Researcher: The target is a phage-related protein from Hyphomicrobiales, possibly a single domain of it: MAATAGELRHKIDLQVRSLVDDGYGNEIAGPFETQATVRAKFHFLRGGEEVFAGRLAGKQPAIITVRQNAATRALTPSWRIVTSDGAEWNIRSIADPDGRRAWLEILAEKGVAT

The starting design is a 76-residue minibinder: SIDYNSEEYRELMRFLDRVVEELYEKYGVEVSKEDAADFRAMSIYLLYLNGGKSVPDEDLEKFKKVIRKEVLKKLQ

This is the structural model for those sequences.
């Protein structure tokens, strides 16, 4: 079971970059725009720096679980997740953990806070 | 994306099962559901860092040491 409703305690913004014209007929990446706000479960990877060492490179990984709906099914790794505290999470992988089209598990990384 | 049906993922889950069994046999300790979920999450990330391919034995040994450390420190 990927999650229960009571475990979806975090409010997150799902964002994708707009496409804008650079004035020369090329489409380039514009600002991130929120497409939906949903509830999510976070599972932070703790005690793992010894295993991952320099491969973490100052990032904080997490597994983020959301319900499947029209908005979350549109997610790709080019989108980002923003939490209510303003932290920006890069999406690295998206998968349906049990094949039932009910949940998505998102592997994400945040830079180390300074 | 991580393929939860891949042999590589299944190998990692079997590895975790063997580590959990070893902890029970050696120390009489049962791993909690929360710890098991943590270890699964770490496995997913480790698999991702290896591009979805089999995790090298060196990384599996480090992972086993971390699992043992986290489980056994709760006996203190």
């Amino acid at each position: 079971m990927a999650a229960t409703a009571g475990e979806l305690r975090h409010k997150i913004d799902l964002q994708v970059r707009s496409l804008v014209d650079d004035g020369y007929g090329n489409e380039i990446a514009g600002p991130f725009e929120t497409q939906a706000t949903v509830r999510a479960k976070f599972h932070f990877l703790r005690g793992g720096e010894e295993v991952f060492a320099g491969r973490l490179a100052g990032k904080q990984p997490a597994i983020i679980t959301v319900r499947q709906n029209a908005a979350t099914r549109a997610l790709t790794p080019s989108w980002r997740i923003v939490t209510s505290d303003g932290a920006e999470w890069n999406i690295r992988s998206i998968a349906d953990p049990d094949g039932r089209r009910a949940w998505l598990e998102i592997l994400a990384e945040k830079g180390v806070a300074t | 994306s991580i393929d939860y049906n891949s042999e590589e993922y299944r190998e990692l889950m079997r590895f975790l099962d063997r580590v959990v069994e070893e902890l029970y046999e050696k120390y009489g300790v049962e791993v909690s559901k929360e710890d098991a979920a943590d270890f699964r999450a770490m496995s997913i990330y480790l698999l991702y860092l290896n591009g979805g391919k089999s995790v090298p034995d060196e990384d599996l040994e480090k992972f086993k040491k971390v699992i043992r450390k986290e489980v056994l420190k709760k006996l203190q």

Where do the two meet?

Modeller: All the structures and outcomes here are computed by a structural model, so they are plausible but untested by experiment. The binder's second helix lies across a largely hydrophobic patch formed by the target's Leu45, Val51, Phe52, Leu56, Pro61, Ile63 and Leu107. Around it are charged and polar target residues, including Glu7, Lys41, His43, Glu50, Arg55, Arg92, Glu105 and Glu109. The binder's third helix runs past target Glu50, Val51 and Arg55, while its N-terminal loop follows target residues 93 to 97.

Researcher: The first trial changes the binder's Tyr45 to Glu. What happens?

Modeller: It is predicted to bind far worse. Tyr45, in the second helix, rests against the target's Leu45, Phe52, Leu56, Pro61 and Leu107 and hydrogen bonds to its Glu109. With glutamate, the model finds no reliable way to dock the binder. The likely cause is that a ring suited to an oily pocket gives way to a negative charge, costly to bury and close to another acid.

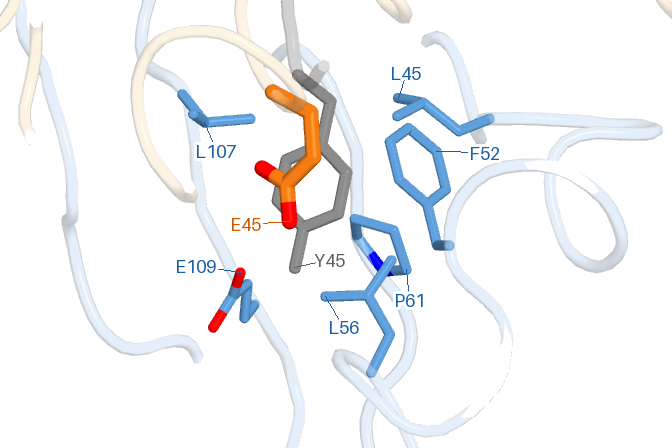
Tyr45 to Glu among target Leu45, Phe52, Leu56, Pro61, Leu107 and Glu109, with the old side chain gray, the new one orange and target residues blue. In every panel, a dashed line is a polar contact in that particular model; the discussion ignores those that don't recur across predictions.

Researcher: What about Asp38 to Tyr, Arg40 to Ser and Tyr45 to Glu together?

Modeller: Predicted binding is far weaker, and the binder's placement is again uncertain. Besides Tyr45, the second helix gives up Asp38, which hydrogen bonds to target His43, and Arg40, which forms a salt bridge with target Glu105. Tyr45 to Glu does comparable damage alone, so we learn little about the other two.

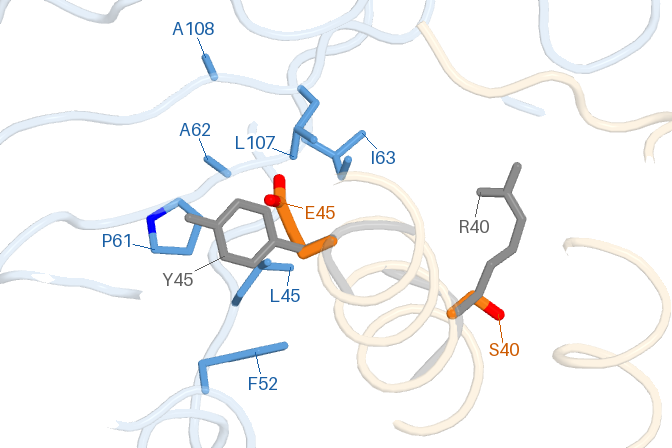
Tyr45 to Glu and Arg40 to Ser, laid onto the earlier design's pose, with target residues including Leu45, Phe52, Pro61, Ile63 and Leu107.

Researcher: And Arg40 to Leu, Asp59 to Gly and Phe63 to Tyr?

Modeller: These are predicted to destabilize the complex greatly, leaving no trustworthy binding arrangement. Two salt bridges lose their binder partners: Arg40 with target Glu105, and Asp59 with target Arg55. Glycine may also loosen the third helix, and the tyrosine adds a hydroxyl to a ring that lay against target Val51. Any of these could contribute.

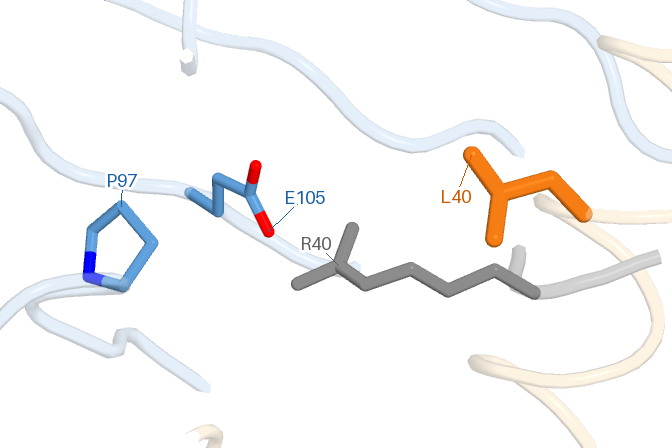
Arg40 to Leu, with target Pro97 and Glu105.

Researcher: How does Asp38 to Arg fare alone?

Modeller: Predicted affinity is about the same. The hydrogen bond to target His43 is replaced by one to the backbone of target Arg46, and the binder's Ala37 settles against His43. Position 38 seems to tolerate a charge reversal, perhaps because the longer side chain finds another partner. The starting design remains the best so far.

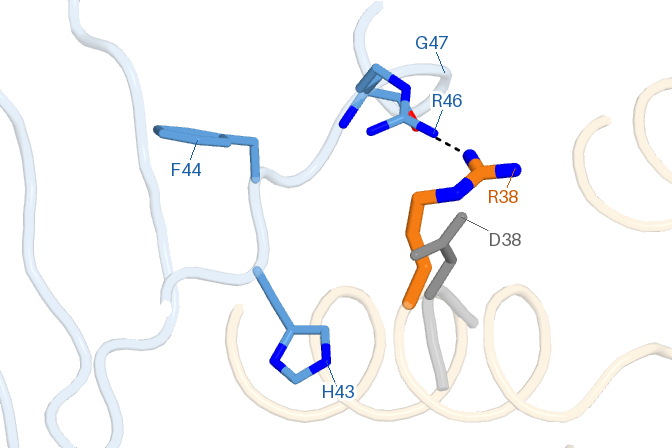
Asp38 to Arg, with target His43, Phe44, Arg46 and Gly47.

Researcher: Next is Val71 to Ile, in the third helix.

Modeller: Predicted binding is essentially unchanged. Neither side chain makes lasting contact with the target, and the swap adds just one carbon to a branched hydrophobic residue. It is not kept.

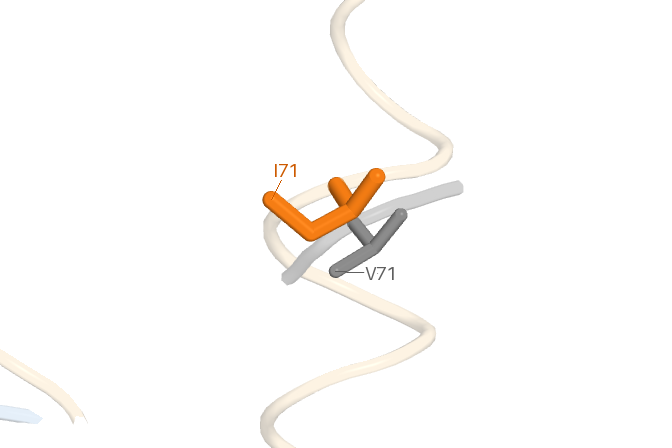
Val71 to Ile, with no target residue close enough to draw.

Researcher: What does Ala37 to Glu do?

Modeller: It is predicted to bind better. The alanine, in the second helix, only grazes target His43, whereas glutamate reaches target Lys41 and forms a salt bridge. It also comes near the like-charged target Glu7, but the attraction apparently outweighs that repulsion. This becomes the best design so far.

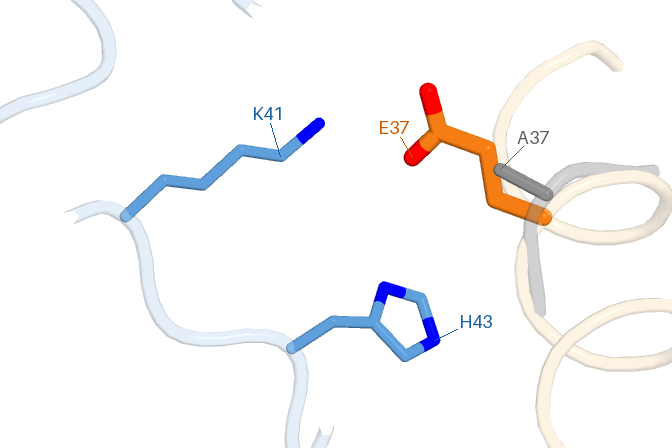
Ala37 to Glu, with target Lys41 and His43.

Researcher: With that in place, what about Glu70 to Lys?

Modeller: Predicted affinity holds about level. This third-helix position has no persistent partner on the target with either charge, which may be why the reversal matters so little. The design keeps Glu70.

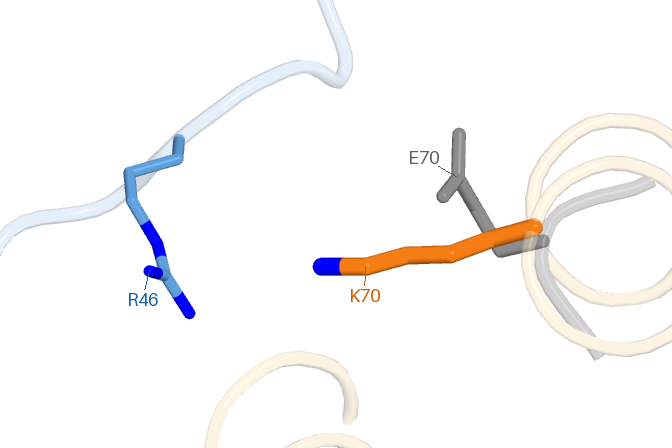
Glu70 to Lys, with target Arg46.

Researcher: Now take Tyr4 to Phe, Leu23 to Ile and Met42 to Ile.

Modeller: The combination is predicted to bind more weakly. In the N-terminal loop, phenylalanine still lies against target Ala95 and Pro97, but lacks the hydroxyl that bonded to target Glu105. In the second helix, Ile42 keeps the methionine's contact with target Phe52 and trades target Val51 for Leu45 and Gly48. Binder Ala41 gains contact with target Ile63, while position 23 stays off the interface. The lost hydrogen bond is one possible cause, but this trial cannot separate the mutations.

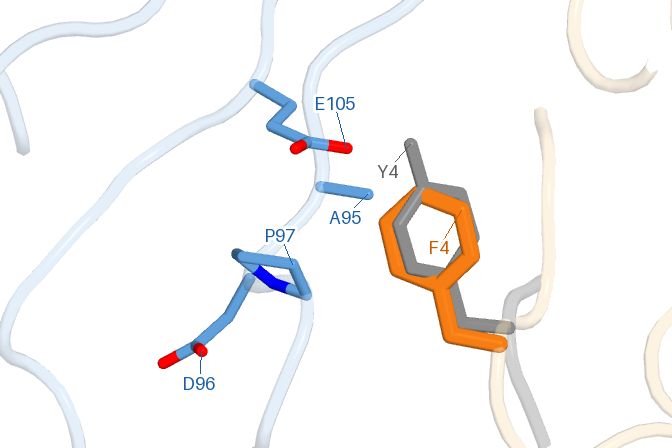
Tyr4 to Phe, with target Ala95, Asp96, Pro97 and Glu105.

Researcher: What of Phe15 to Lys, Ile67 to Val and Glu70 to Lys?

Modeller: Predicted affinity increases, and all three carry forward in the new best design so far. None holds a steady contact with the target, before or after. Elsewhere, binder Lys62 comes against target Val51, and binder Ala41 leaves target Leu45. Those shifts do not clearly explain the gain. Glu70 to Lys did little alone, which suggests that the first-helix change at 15, the third-helix change at 67 or the combination acts through the binder's own structure.

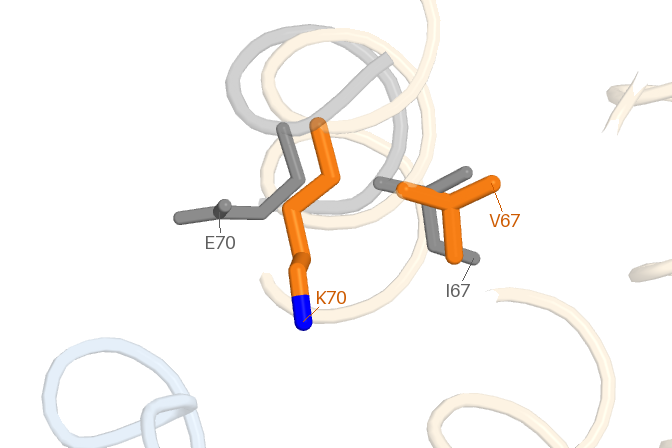
Glu70 to Lys and Ile67 to Val, with no target residue near enough to show.

Researcher: And Val19 to Ala, in the first helix?

Modeller: It is predicted to stabilize the complex, giving a new best design so far. Position 19 is off the interface, yet the binder's N-terminal region rearranges. Its Asn5 and Arg10 now hydrogen bond to the backbone of target Asp96. Its Tyr4 moves against target Ser93, giving up target Pro97 and the bond to Glu105, and its Ile2 loses a backbone bond to Ser93. Alanine is small and favors helices, so it may let the first helix settle differently and bring that region to new partners.

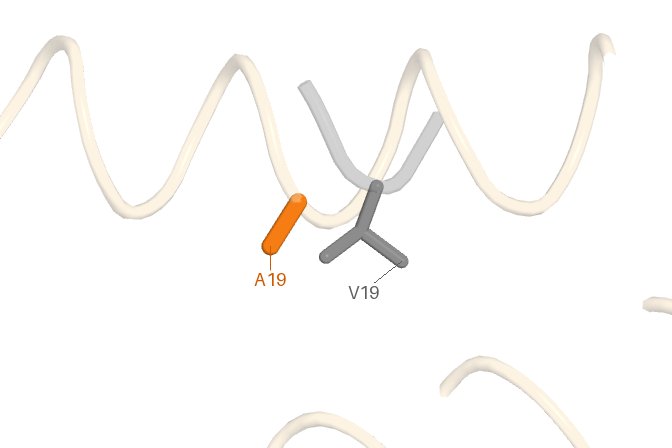
Val19 to Ala, with the old binder laid onto the new pose and no target residue close enough to draw.

Researcher: Does Val71 to Ile make a difference in this background?

Modeller: Again, predicted binding hardly moves. Both residues remain out of steady contact with the target, and the binder appears to accommodate either. Val71 stays.

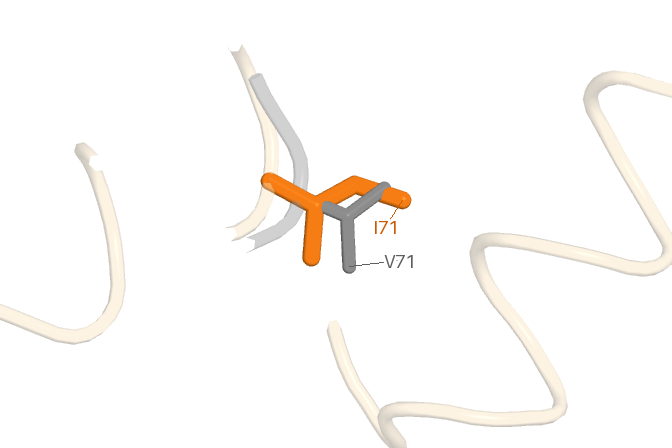
Val71 to Ile, with no target residue within drawing range.

Researcher: What about Tyr4 to Phe, Pro56 to Ser and Lys62 to Leu?

Modeller: This set is predicted to bind worse. Phe4 touches target Ser93 and Ala95 as the tyrosine does, and Leu62 keeps the lysine's contact with target Val51. Position 56, in a binder loop, is off the interface, though losing proline could make that loop more flexible. Binder Tyr45 loses target Pro61, while binder Tyr9, Arg10 and Met42 pick up contacts. Tyr4 has no bond to Glu105 to lose this time, and the contacts leave the cause unclear.

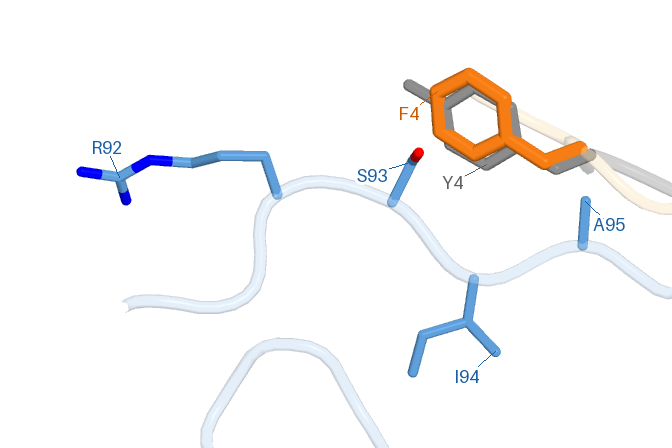
Tyr4 to Phe, with target Arg92, Ser93, Ile94 and Ala95.

Researcher: How about Lys53 to Asp?

Modeller: There is no appreciable change in predicted affinity. The residue sits in the loop after the second helix, and neither version engages the target consistently, so its charge seems to matter little. The mutation is not kept.

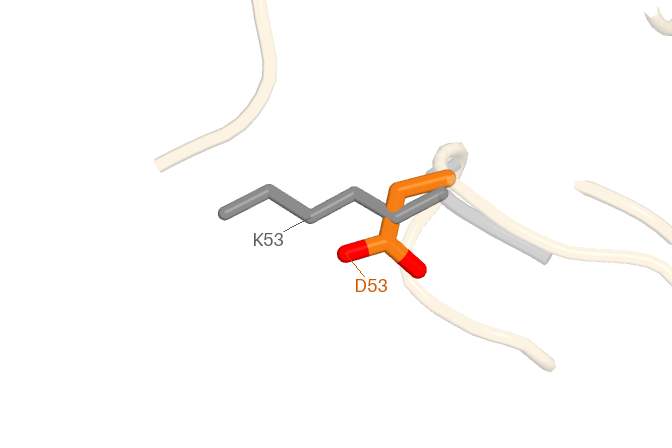
Lys53 to Asp, with no target residue close enough to show.

Researcher: And Tyr48 to Asn?

Modeller: Predicted affinity decreases sharply. Tyr48, in the second helix, lies against the target's Arg92 and Leu107. Asparagine still touches both and even adds a hydrogen bond to Arg92. A broad aromatic ring, however, can cover a leucine and lie along an arginine in a way that a small amide cannot. The new bond probably falls well short of replacing that buried surface.

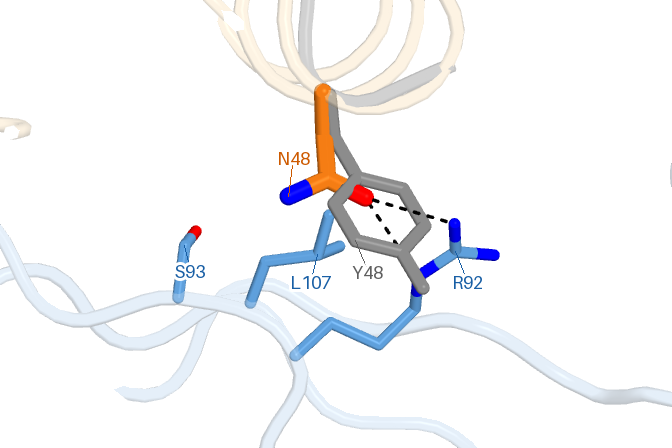
Tyr48 to Asn, with target Arg92, Ser93 and Leu107.

Researcher: What happens with Glu25 to Lys, Met42 to Ile and Lys62 to Leu?

Modeller: The variant is predicted to bind about as well as the best design so far, and does not replace it. Position 25 is off the interface, and Leu62 stays against target Val51. Ile42 keeps target Leu45 and Phe52 but exchanges Val51 for Gly47 and Gly48. Among other shifts, binder Glu34 gains a salt bridge with target Arg46, while binder Leu46 loses target Phe52. The gains and losses may simply cancel.

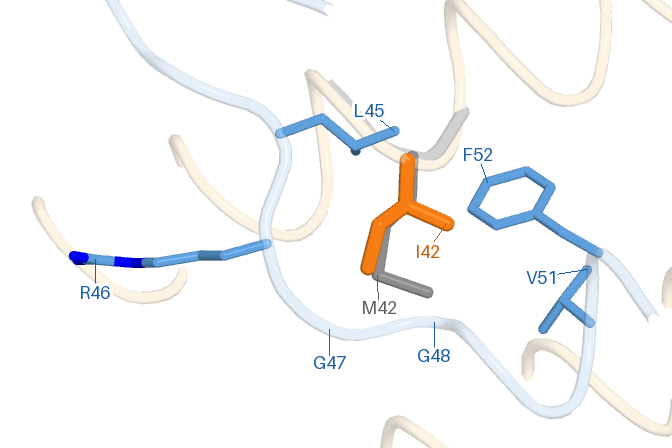
Met42 to Ile, with target Leu45, Arg46, Gly47, Gly48, Val51 and Phe52.

Researcher: Suppose we change Glu37 to Arg.

Modeller: Predicted binding is weaker. Both side chains touch target His43, but their charge pairings are reversed: arginine forms a salt bridge with target Glu7 and sits near the like-charged target Lys41. The binder's Lys33, which pairs with Glu7 in the best design so far, loses that bridge. Arginine thus seems to compete for an acid that already has a partner, while glutamate lets the binder engage both target charges.

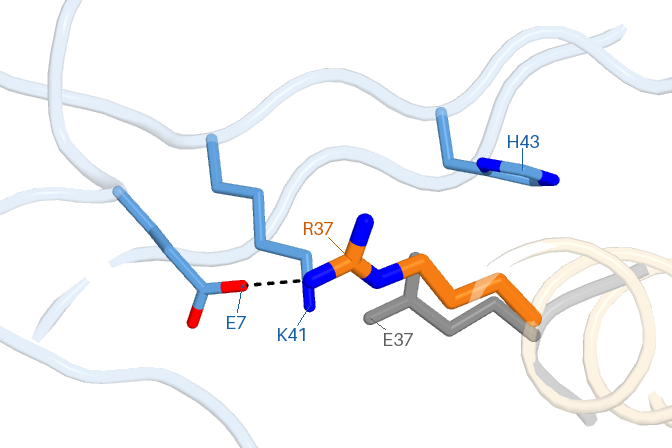
Glu37 to Arg, with target Glu7, Lys41 and His43.

Researcher: What about Tyr4 to Ser, Ala41 to Ser and Tyr45 to Arg?

Modeller: They are predicted to destabilize the complex. Ser4 keeps target Ala95 but loses Ser93, and Ser41 only brushes target Ile63, which the alanine sits against. Arg45 reaches the same hydrophobic residues as the tyrosine but lacks its hydrogen bond to target Glu109. Binder Ile44 also loses target Leu107, though Tyr9 and Arg10 gain contacts. Arginine's long carbon chain may suit the pocket better than glutamate does, but its own effect cannot be separated from those of the serines.

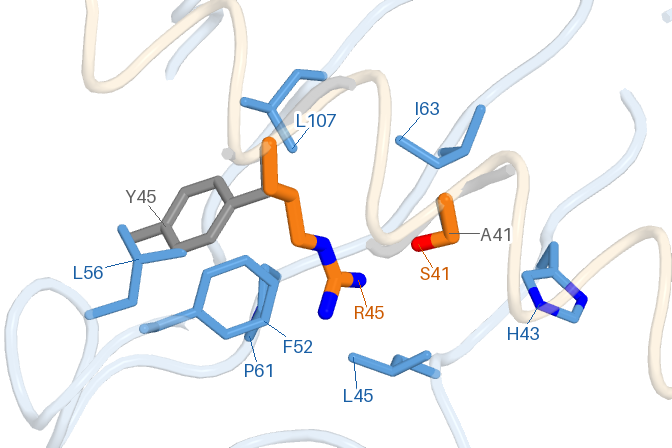
Tyr45 to Arg and Ala41 to Ser, with target residues including Leu45, Phe52, Leu56, Pro61, Ile63 and Leu107.

Researcher: And Lys33 to Ala, Glu37 to Gln and Asp38 to Asn?

Modeller: This variant is predicted to bind more weakly. Gln37 and Asn38 both hydrogen bond to target His43, and Asn38 also bonds to the backbone of target Arg46. But the salt bridges to target Glu7 and Lys41 are gone. The binder's N-terminal region also returns to its earlier contacts, with Asn5 and Arg10 releasing target Asp96. Neutral hydrogen bonds apparently fail to make up for these losses, though no single mutation can be blamed.

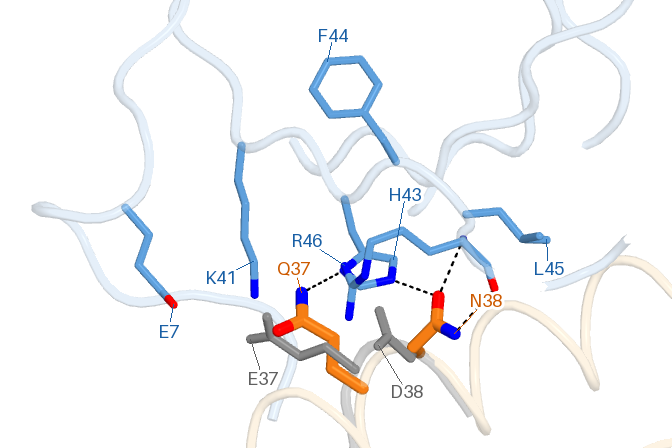
Asp38 to Asn and Glu37 to Gln, with target residues including Glu7, Lys41, His43 and Arg46.

Researcher: What does Met42 to Ile do by itself?

Modeller: Predicted affinity stays much the same, so Met42 is retained. Isoleucine keeps target Leu45 and Phe52 and swaps Val51 for Gly48. Binder Glu34 forms a salt bridge with target Arg46, which binder Asp38 also touches, while binder Val66 loses target Glu50. Either hydrophobic side chain seems adequate here.

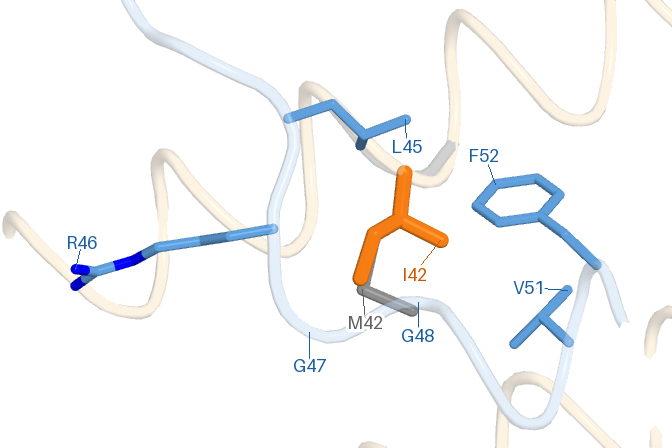
Met42 to Ile, with target Leu45, Arg46, Gly47, Gly48, Val51 and Phe52.

Researcher: Which design is best overall?

Modeller: The one carrying Phe15 to Lys, Val19 to Ala, Ala37 to Glu, Ile67 to Val and Glu70 to Lys. It is predicted to bind far more tightly than the start, and the model is confident in its interface. Its sequence is: SIDYNSEEYRELMRKLDRAVEELYEKYGVEVSKEDAEDFRAMSIYLLYLNGGKSVPDEDLEKFKKVVRKKVLKKLQ

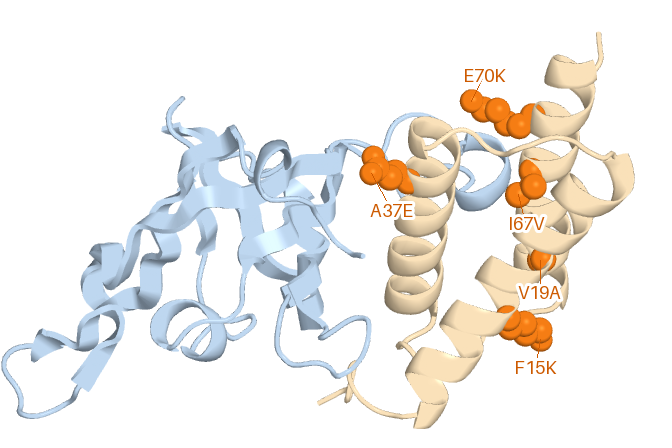
The final complex, with the target pale blue, the binder pale orange and side chains that differ from the start as orange spheres.

Researcher: So what does this target want from a binder?

Modeller: The predictions favor a helix with aromatic residues at its center: binder Tyr45 in the hydrophobic pocket, bonded to target Glu109, and Tyr48 against target Arg92 and Leu107. Binder Ala41, Met42, Ile44, Leu46 and Leu49 supply the surrounding nonpolar surface, with isoleucine also acceptable at 42.

At the rim, they favor complementary charges, most clearly an acid at binder position 37 facing target Lys41. The final design also pairs its Lys33 with target Glu7, Arg40 with Glu105, Asp59 with Arg55 and Lys69 with Glu50, though none of these is tested alone. Away from the interface, the predictions favor alanine at 19, which accompanies the binder's Asn5 and Arg10 bonding to the backbone of target Asp96.

They argue against glutamate at binder position 45, a small polar residue at 48, arginine at 37 and removing several rim salt bridges at once. Replacing Tyr4 also calls for caution, since every variant that does so is predicted to bind worse, although always alongside other mutations.